The target is an AcrR family DNA-binding transcriptional regulator from Actinomycetes.

Target sequence: MSPRADAVRNRQKLVDAARLSFAEEGVDVPLERIAKRAGVSIGTLYNHFADRGELVDAVLPDRMARIDAIAADSAAEPDAWTAFATFLDALISAQARDRAVNEAVARGSIGTVDLVAECGRAGSAVLAVLERAHVAGVLRDDFGFDELGTLMVAVANIIALHPDDDEAWRRHLGFVLDGIRRTPHRTEA

Starting minibinder: MNRYEKSLLRAMKRYMDQAIDILEEVEKEGGDIDDLTPKQRQAVEANLKFVKLGRDILERRSQ

The predicted pose of the binder on its target:
Amino acid sequence: MSPRADAVRNRQKLVDAARLSFAEEGVDVPLERIAKRAGVSIGTLYNHFADRGELVDAVLPDRMARIDAIAADSAAEPDAWTAFATFLDALISAQARDRAVNEAVARGSIGTVDLVAECGRAGSAVLAVLERAHVAGVLRDDFGFDELGTLMVAVANIIALHPDDDEAWRRHLGFVLDGIRRTPHRTEA
Amino acid sequence: MNRYEKSLLRAMKRYMDQAIDILEEVEKEGGDIDDLTPKQRQAVEANLKFVKLGRDILERRSQ
Repeated sequence: MSPRADAVRNRQKLVDAARLSFAEEGVDVPLERIAKRAGVSIGTLYNHFADRGELVDAVLPDRMARIDAIAADSAAEPDAWTAFATFLDALISAQARDRAVNEAVARGSIGTVDLVAECGRAGSAVLAVLERAHVAGVLRDDFGFDELGTLMVAVANIIALHPDDDEAWRRHLGFVLDGIRRTPHRTEA
Repeated sequence: MNRYEKSLLRAMKRYMDQAIDILEEVEKEGGDIDDLTPKQRQAVEANLKFVKLGRDILERRSQ
């Protein structure tokens, strides 16, 4: 294997390990633990990334791509309620696997530039899905951005109290979804 | 303006404030809008996109 191919492989192993480690332990996880997880020395990590900030920056494109994929799946779904419900489940699922993001949502405060960028992109996707559901008449008229924000904070706190238990937050999301869904009046034949 | 529209306007303010906070941090260091790093610019642009989308929705609903 060429030296260039080895360097690319090692860099990708570090990015993958960082993504998992940041998601599991938050952005303050020791870099030594990330290197160990990647199967490389701490010296090799520093050969690729000067500091924690550079490693966080390398993970950001993967986070953005995930938000874009979730938004694209929602936009492709022809049923407005299904688009809304599955979008929320997918977004919260991604959040539940990313401690740094979940803590920011639970706190209502965005600490880093990368989280501000990620939350901005997610916010635009949420807005599109929420507006589509209202236009289609499938959502209670009194469920808007304030209510969605409160729901997201509540779910983020459920995730924090019950890490690795998707049933805990999915059950509560289900209760809310059942309560806010509206069936559009059908045209009689 | 109904409840949903009011909540959207409040959200637009929060997203604008996040973009402004980034610019203010750069200004504290003696810079300006031309000194945003690519990452800072990406964050500002993502939050301003939300504000633009929100405005477009409110304009359509007012017609």

All structures and outcomes here are computed predictions, and no binding has been measured.

The starting design is the first reference, the design a variant has to beat. Its Y4 lies against target L130, H134 and G144 and hydrogen bonds to E131, while its Y15 covers target G120 and G123. Is Y4F+Y15I favourable or unfavourable for binding?

Prediction: Strongly unfavourable, so the reference stays. F4 keeps the packing but lacks the hydroxyl that bonded to E131. I15 makes no steady contact, and binder N47 loses its hydrogen bond to the backbone of target V116. Glycines leave a flat patch on a helix, which probably suits a ring better than a short, branched side chain, though either replacement could be responsible.

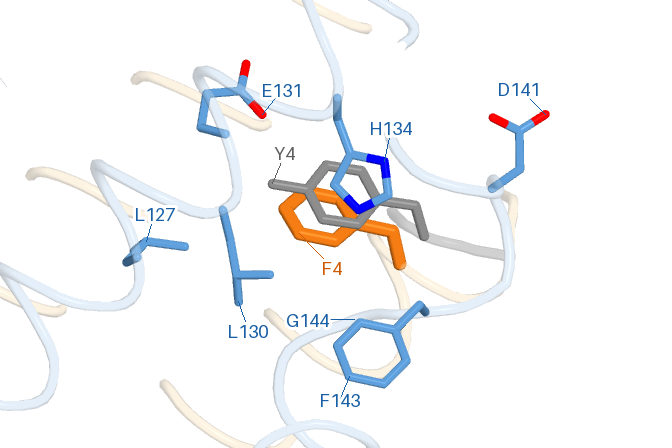
Y4F near target L130, E131, H134 and G144, with the old side chain gray, the new one orange and target residues blue. Dashes in these pictures mark polar contacts in a single prediction; the text follows the consensus of the predictions, so the two can differ.

Binder R3 touches target D142 and forms a salt bridge with E147. What does R3Y do to affinity for the target?

Prediction: Leaves it about the same, and R3 stays. Y3 still touches D142, and it lies against E147 and hydrogen bonds to it. These contacts may make up for the lost charge pair.

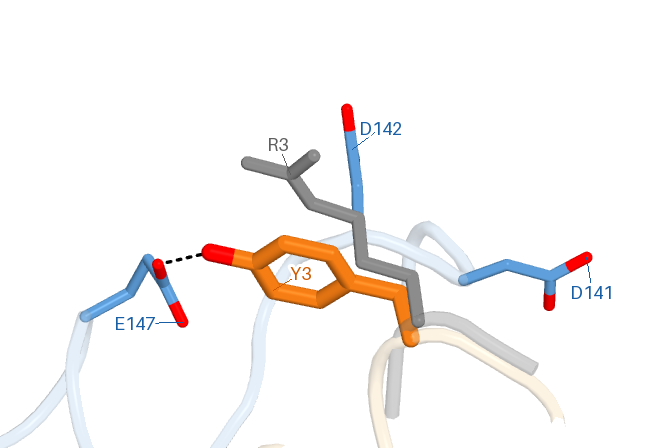
R3Y beside target D141, D142 and E147.

Binder Y15 covers the target's glycine patch, A43 meets target V116 and A117, and L53 meets target S124. Binder F50 sits against target G123, L127 and F145, with a backbone hydrogen bond to S124. Gain, loss or no change from Y15Q+A43L+F50I+L53N?

Prediction: A large loss, and the variant is dropped. The binder can no longer be placed reliably on the target. Removing two rings, enlarging a closely packed alanine and making a leucine polar could each contribute.

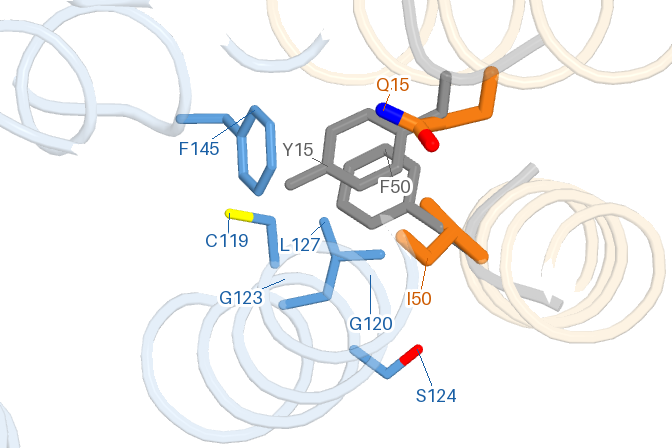
F50I and Y15Q with target G120, G123, S124, L127 and F145.

Q18, on the binder's first helix, only grazes target I110 and V116. Does Q18M raise binding?

Prediction: It does, and this variant becomes the reference. M18 reaches target C119, which binder Y15 now touches too. A flexible, nonpolar methionine probably suits these hydrophobic surroundings better than a polar amide.

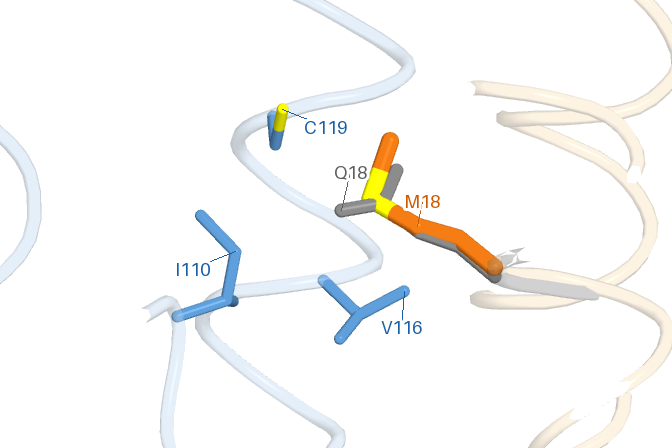
Q18M among target I110, V116 and C119.

Binder S7 hydrogen bonds to the backbone of target F145 and touches D146. Binder L8 and A11 rest on target L127 and F145 respectively, and binder R61 pairs with target E131. Does S7V+L8I+A11G+R61M do anything to binding at all?

Prediction: Yes, it weakens it greatly, and the reference stands. No dependable arrangement of the complex emerges. Valine cannot supply serine's side-chain hydrogen bond, methionine cannot form a salt bridge, and glycine tends to loosen helices, so there are several plausible causes.

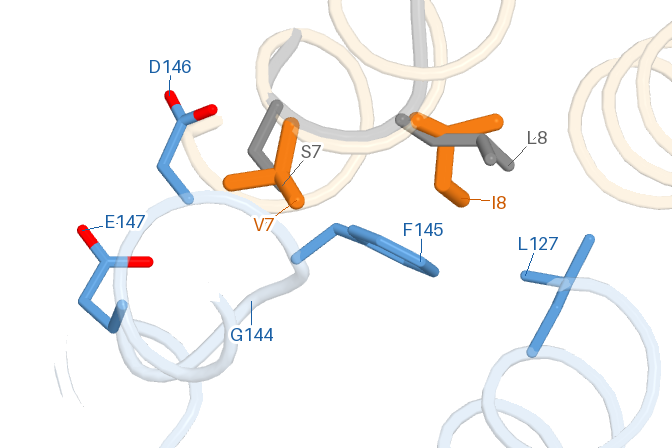
S7V and L8I, laid onto the earlier design's pose, near target L127, F145 and D146.

Binder R3 and R10 form salt bridges with target E147 and D146, and R3 also bonds to the backbone of target D142. Binder A46 touches target A117 and G120, while binder I57 touches target L127 and E131. What is the consequence of R3N+R10M+A46D+I57M for target engagement?

Prediction: Probably weaker engagement, so none of these is kept. N3 and M10 have no lasting contacts, whereas M57 keeps the same partners and D46 gains a salt bridge with target R121. Losing both arginines from the target's acidic loop and helix start likely outweighs that new pair.

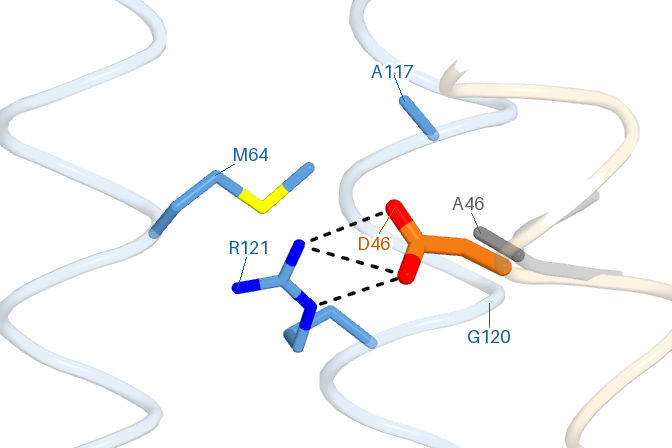
A46D with target M64, A117, G120 and R121.

On the binder's second helix, K39 forms a salt bridge with target D57 and touches V113 and D114, while binder Q42 meets target M64. Is K39A+Q42M favourable or unfavourable for binding?

Prediction: Favourable, and both replacements join Q18M in the reference. M42 spreads over target L60, P61 and M64. A39 still touches V113 and makes a backbone hydrogen bond with D57, which binder P38 now contacts too. Wider hydrophobic packing and a closer approach may more than repay the lost salt bridge, but neither replacement is tested alone.

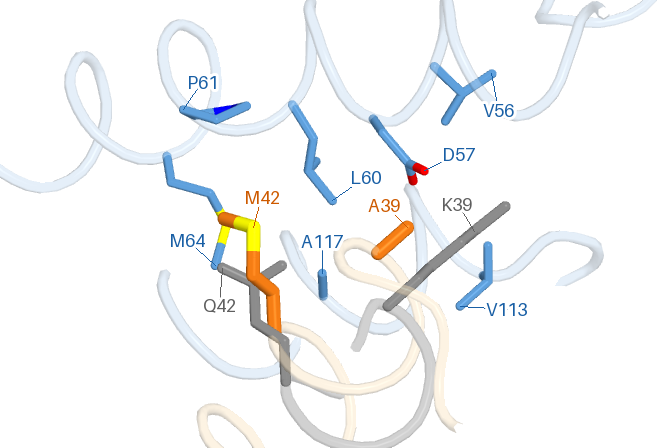
K39A and Q42M with target D57, L60, P61, M64 and V113.

Binder R3 still engages target D142 and E147, while binder L9 has no regular partner on the target. What does R3P+L9E do to affinity?

Prediction: Leaves it essentially alone, and the reference is unchanged. P3 touches D142 but loses the salt bridge, E9 stays out of the interface, and contacts shuffle around binder A39. Position 3 again looks tolerant, and proline is often acceptable this near the start of a helix.

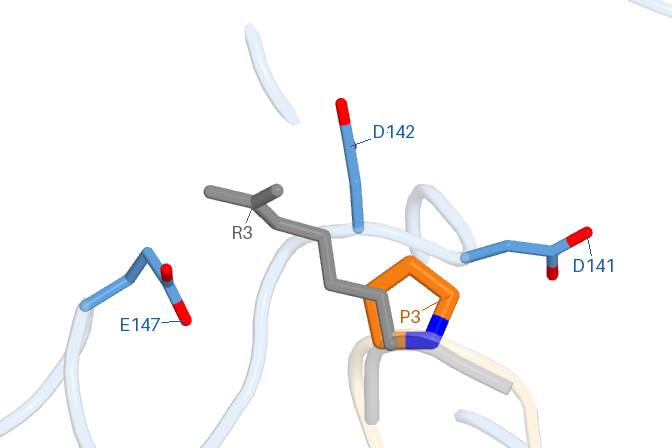
R3P beside target D141, D142 and E147.

Binder Y15 now covers target C119, G120 and G123, whereas I33, in the binder's loop, makes no steady contact. Gain, loss or no change from Y15F+I33V?

Prediction: No real change, so the variant is not adopted. F15 covers the same residues and V33 remains uninvolved, although binder L53 slips off target S124. The ring at position 15 seems to matter more than its hydroxyl.

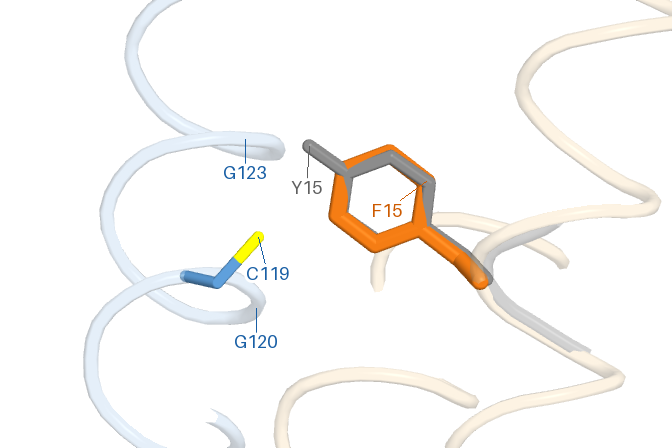
Y15F against target C119, G120 and G123.

Binder L8 meets target L127, and binder Y15 lies on the glycine patch. Binder I22 touches target V116, and binder K49 just brushes target S124. Does L8I+Y15F+I22V+K49D raise binding?

Prediction: It does, and all four enter the reference. I8 holds L127, F15 additionally reaches target F145, and V22 and D49 only skim V116 and S124. Binder A46 and L53 gain target R121 and L127 respectively, while binder M42 loses target M64. The helices may settle into a better fit, but the contacts single out no cause, and Y15F brought no gain alongside I33V.

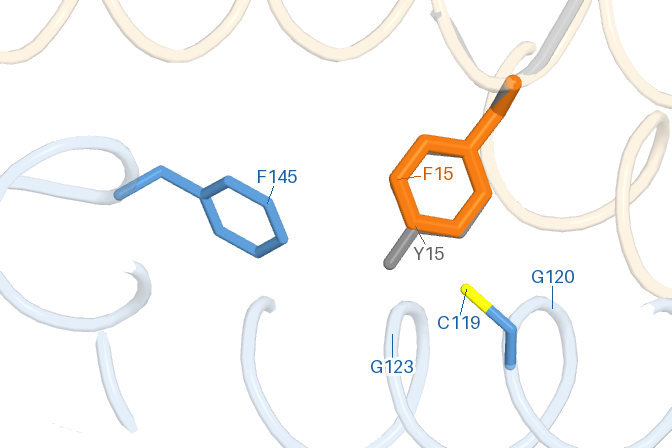
Y15F with target C119, G120, G123 and F145.

Binder F15 spans the glycine patch and target F145, and binder A46 touches target G120 and R121. Binder D49 hardly reaches target S124, and binder E59 has no steady partner. Does F15Y+A46D+D49E+E59K do anything to binding at all?

Prediction: Not really, it is neutral, and the reference holds. Y15 keeps the ring's contacts, D46 again pairs with R121, and E49 and K59 make little or no contact. This salt bridge has now appeared in two variants without a net gain, perhaps because stripping water from an aspartate offsets the attraction.

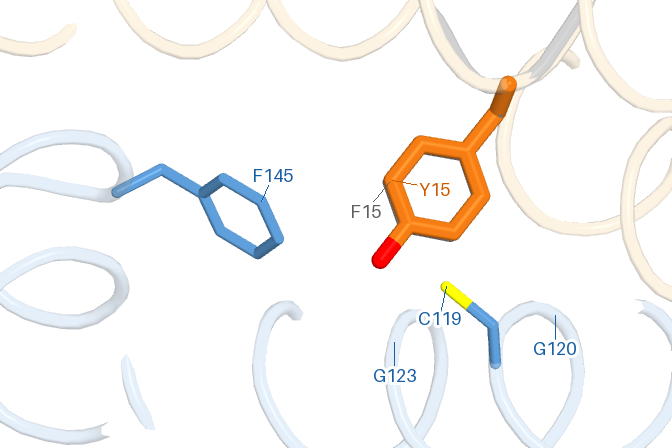
F15Y with target C119, G120, G123 and F145.

Binder S7 nestles against target F145 and D146, bonding to the F145 backbone, and binder L53 lies on target S124 and L127. What follows from S7W+L53R for target engagement?

Prediction: Probably weaker engagement, and the variant is set aside. W7 lies on target D142, F143 and G144 without serine's hydrogen bond, and R53 keeps only S124. Binder D49 gains a bond to S124, but binder R3 loses its salt bridge and Y4 some of its contacts. The bulky indole may displace its neighbours, and the lost leucine packing may add to the cost.

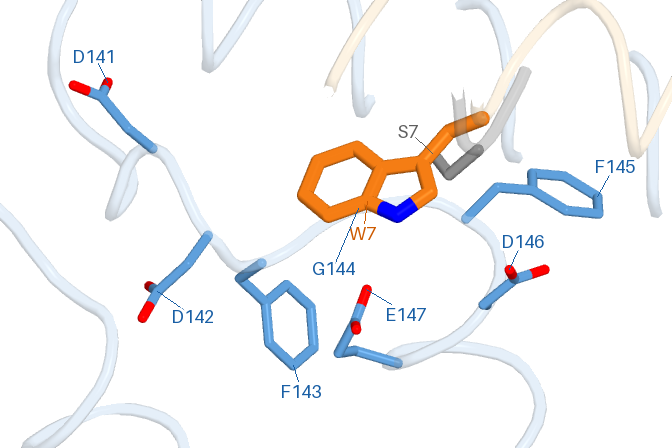
S7W along target D142, F143, G144, F145 and D146.

Binder S7 bonds to the target's F145 backbone, binder R10 and R61 pair with target D146 and E131, and binder Q40 touches target V113. Is S7L+R10H+Q40L+R61Y favourable or unfavourable for binding?

Prediction: Very unfavourable, so the reference remains. The binder's placement is too uncertain to read new contacts. Giving up the serine hydroxyl and two arginines together plausibly removes polar anchors that align the helices on the target.

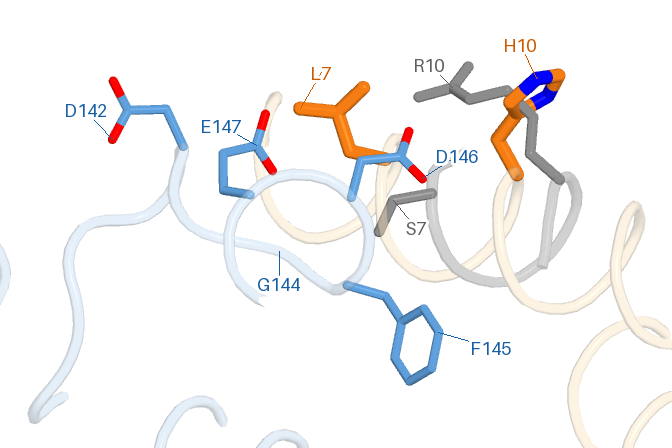
S7L and R10H, laid onto the earlier design's pose, near target F145, D146 and E147.

Binder Y4 sits among target L130, H134 and G144, bonding to both the side chain and backbone of E131. Binder A11 and F50 both touch target F145, and binder R61 pairs with target E131. What does Y4S+A11R+F50Y+R61I do to affinity?

Prediction: Reduces it sharply, and nothing is carried forward. The model finds no convincing way to seat this variant. Arginine may not fit in alanine's space and the new hydroxyl at position 50 may be buried unpaired, while the Y4 ring and R61 charge are gone. Their shares cannot be separated.

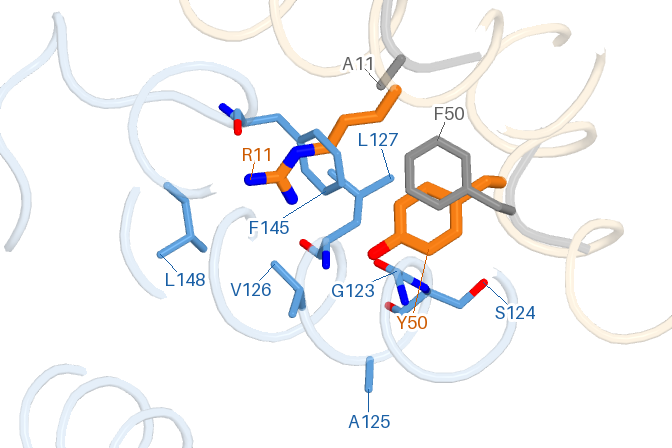
F50Y and A11R, laid onto the earlier design's pose, near target G123, S124, L127 and F145.

Binder F15 covers target C119, G120, G123 and F145, and binder I57 leans on target L127 and E131. Gain, loss or no change from F15T+I57N?

Prediction: Loss, and the reference is retained. T15 makes no steady contact, and binder F50 loses its backbone hydrogen bond with target S124. N57 still touches L127 and adds a hydrogen bond to E131. Threonine, like isoleucine earlier, seems too short to stand in for the ring, though a polar residue beside L127 may also hurt.

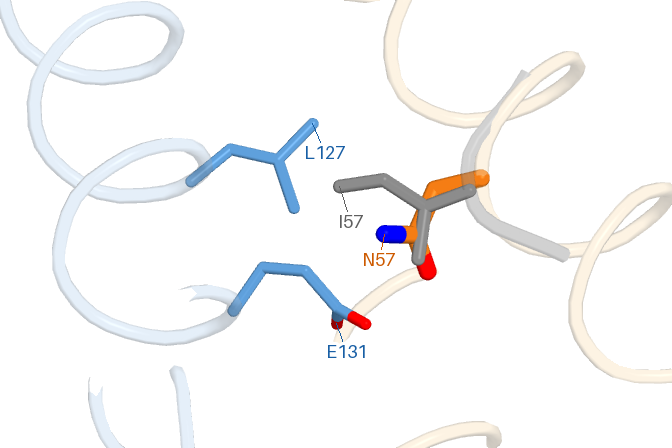
I57N beside target L127 and E131.

Binder Y4 bonds to target E131 and fits against L130, H134 and G144, while binder G54 scarcely reaches target L127. Does Y4N+G54H raise binding?

Prediction: It doesn't; it lowers it greatly, and the reference stays. N4 trades the tyrosine's contacts for a hydrogen bond to the backbone of target D141, and binder S7 and M18 lose hold of target F145 and I110 respectively. H54 still only grazes L127. The missing ring probably unseats this end of the binder, although histidine could also disturb the binder's own packing.

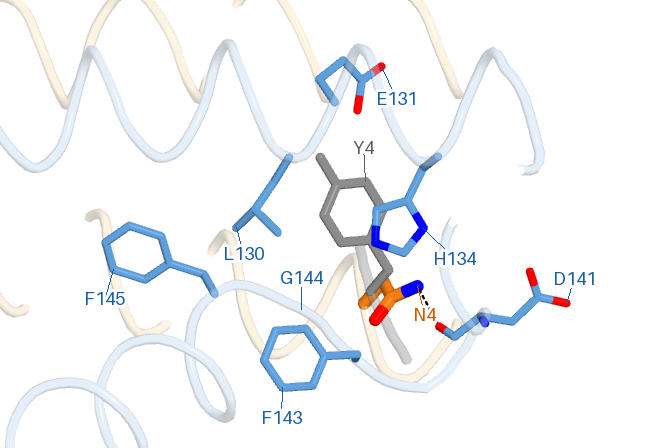
Y4N with target L130, E131, H134, D141 and F145.

The best design overall carries L8I+Y15F+Q18M+I22V+K39A+Q42M+K49D. It is predicted to bind far better than the starting design, and its interface is modelled with confidence.

Final sequence: MNRYEKSILRAMKRFMDMAIDVLEEVEKEGGDIDDLTPAQRMAVEANLDFVKLGRDILERRSQ

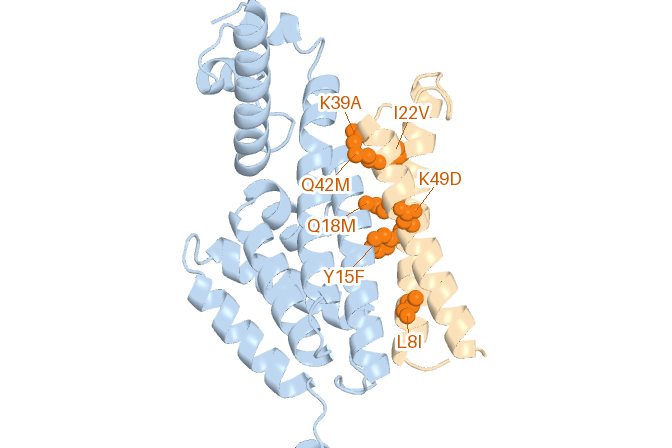
The final complex, with the target pale blue, the binder pale orange and side chains that differ from the start as orange spheres.

Against this target, the predictions favour a nonpolar centre: phenylalanine or tyrosine at binder position 15 and phenylalanine at 50, together covering target G120, G123, L127 and F145. Binder I8, L53 and I57 surround target L127, and small alanines remain at binder positions 11, 43 and 46. Methionine at binder position 18 is the one gain traced to a single replacement. Methionine at 42, paired with alanine at 39, extends the interface toward target L60 and P61.

Around that centre, the predictions favour keeping the binder's polar anchors: tyrosine at 4 for target E131 and H134, a small hydroxyl at 7 for the target's F145 backbone, asparagine at 47 for its V116 backbone, and arginines at 10 and 14 for its D146 and at 61 for its E131. Support for these comes from combined replacements or, for positions 14 and 47, from modelled contacts alone. Binder position 3 is forgiving. The variants predicted to bind worse suggest avoiding loss of the rings at 4, 15 and 50, added bulk at 7, 11 or 43, polar side chains at 53, and the removal of several polar anchors at once.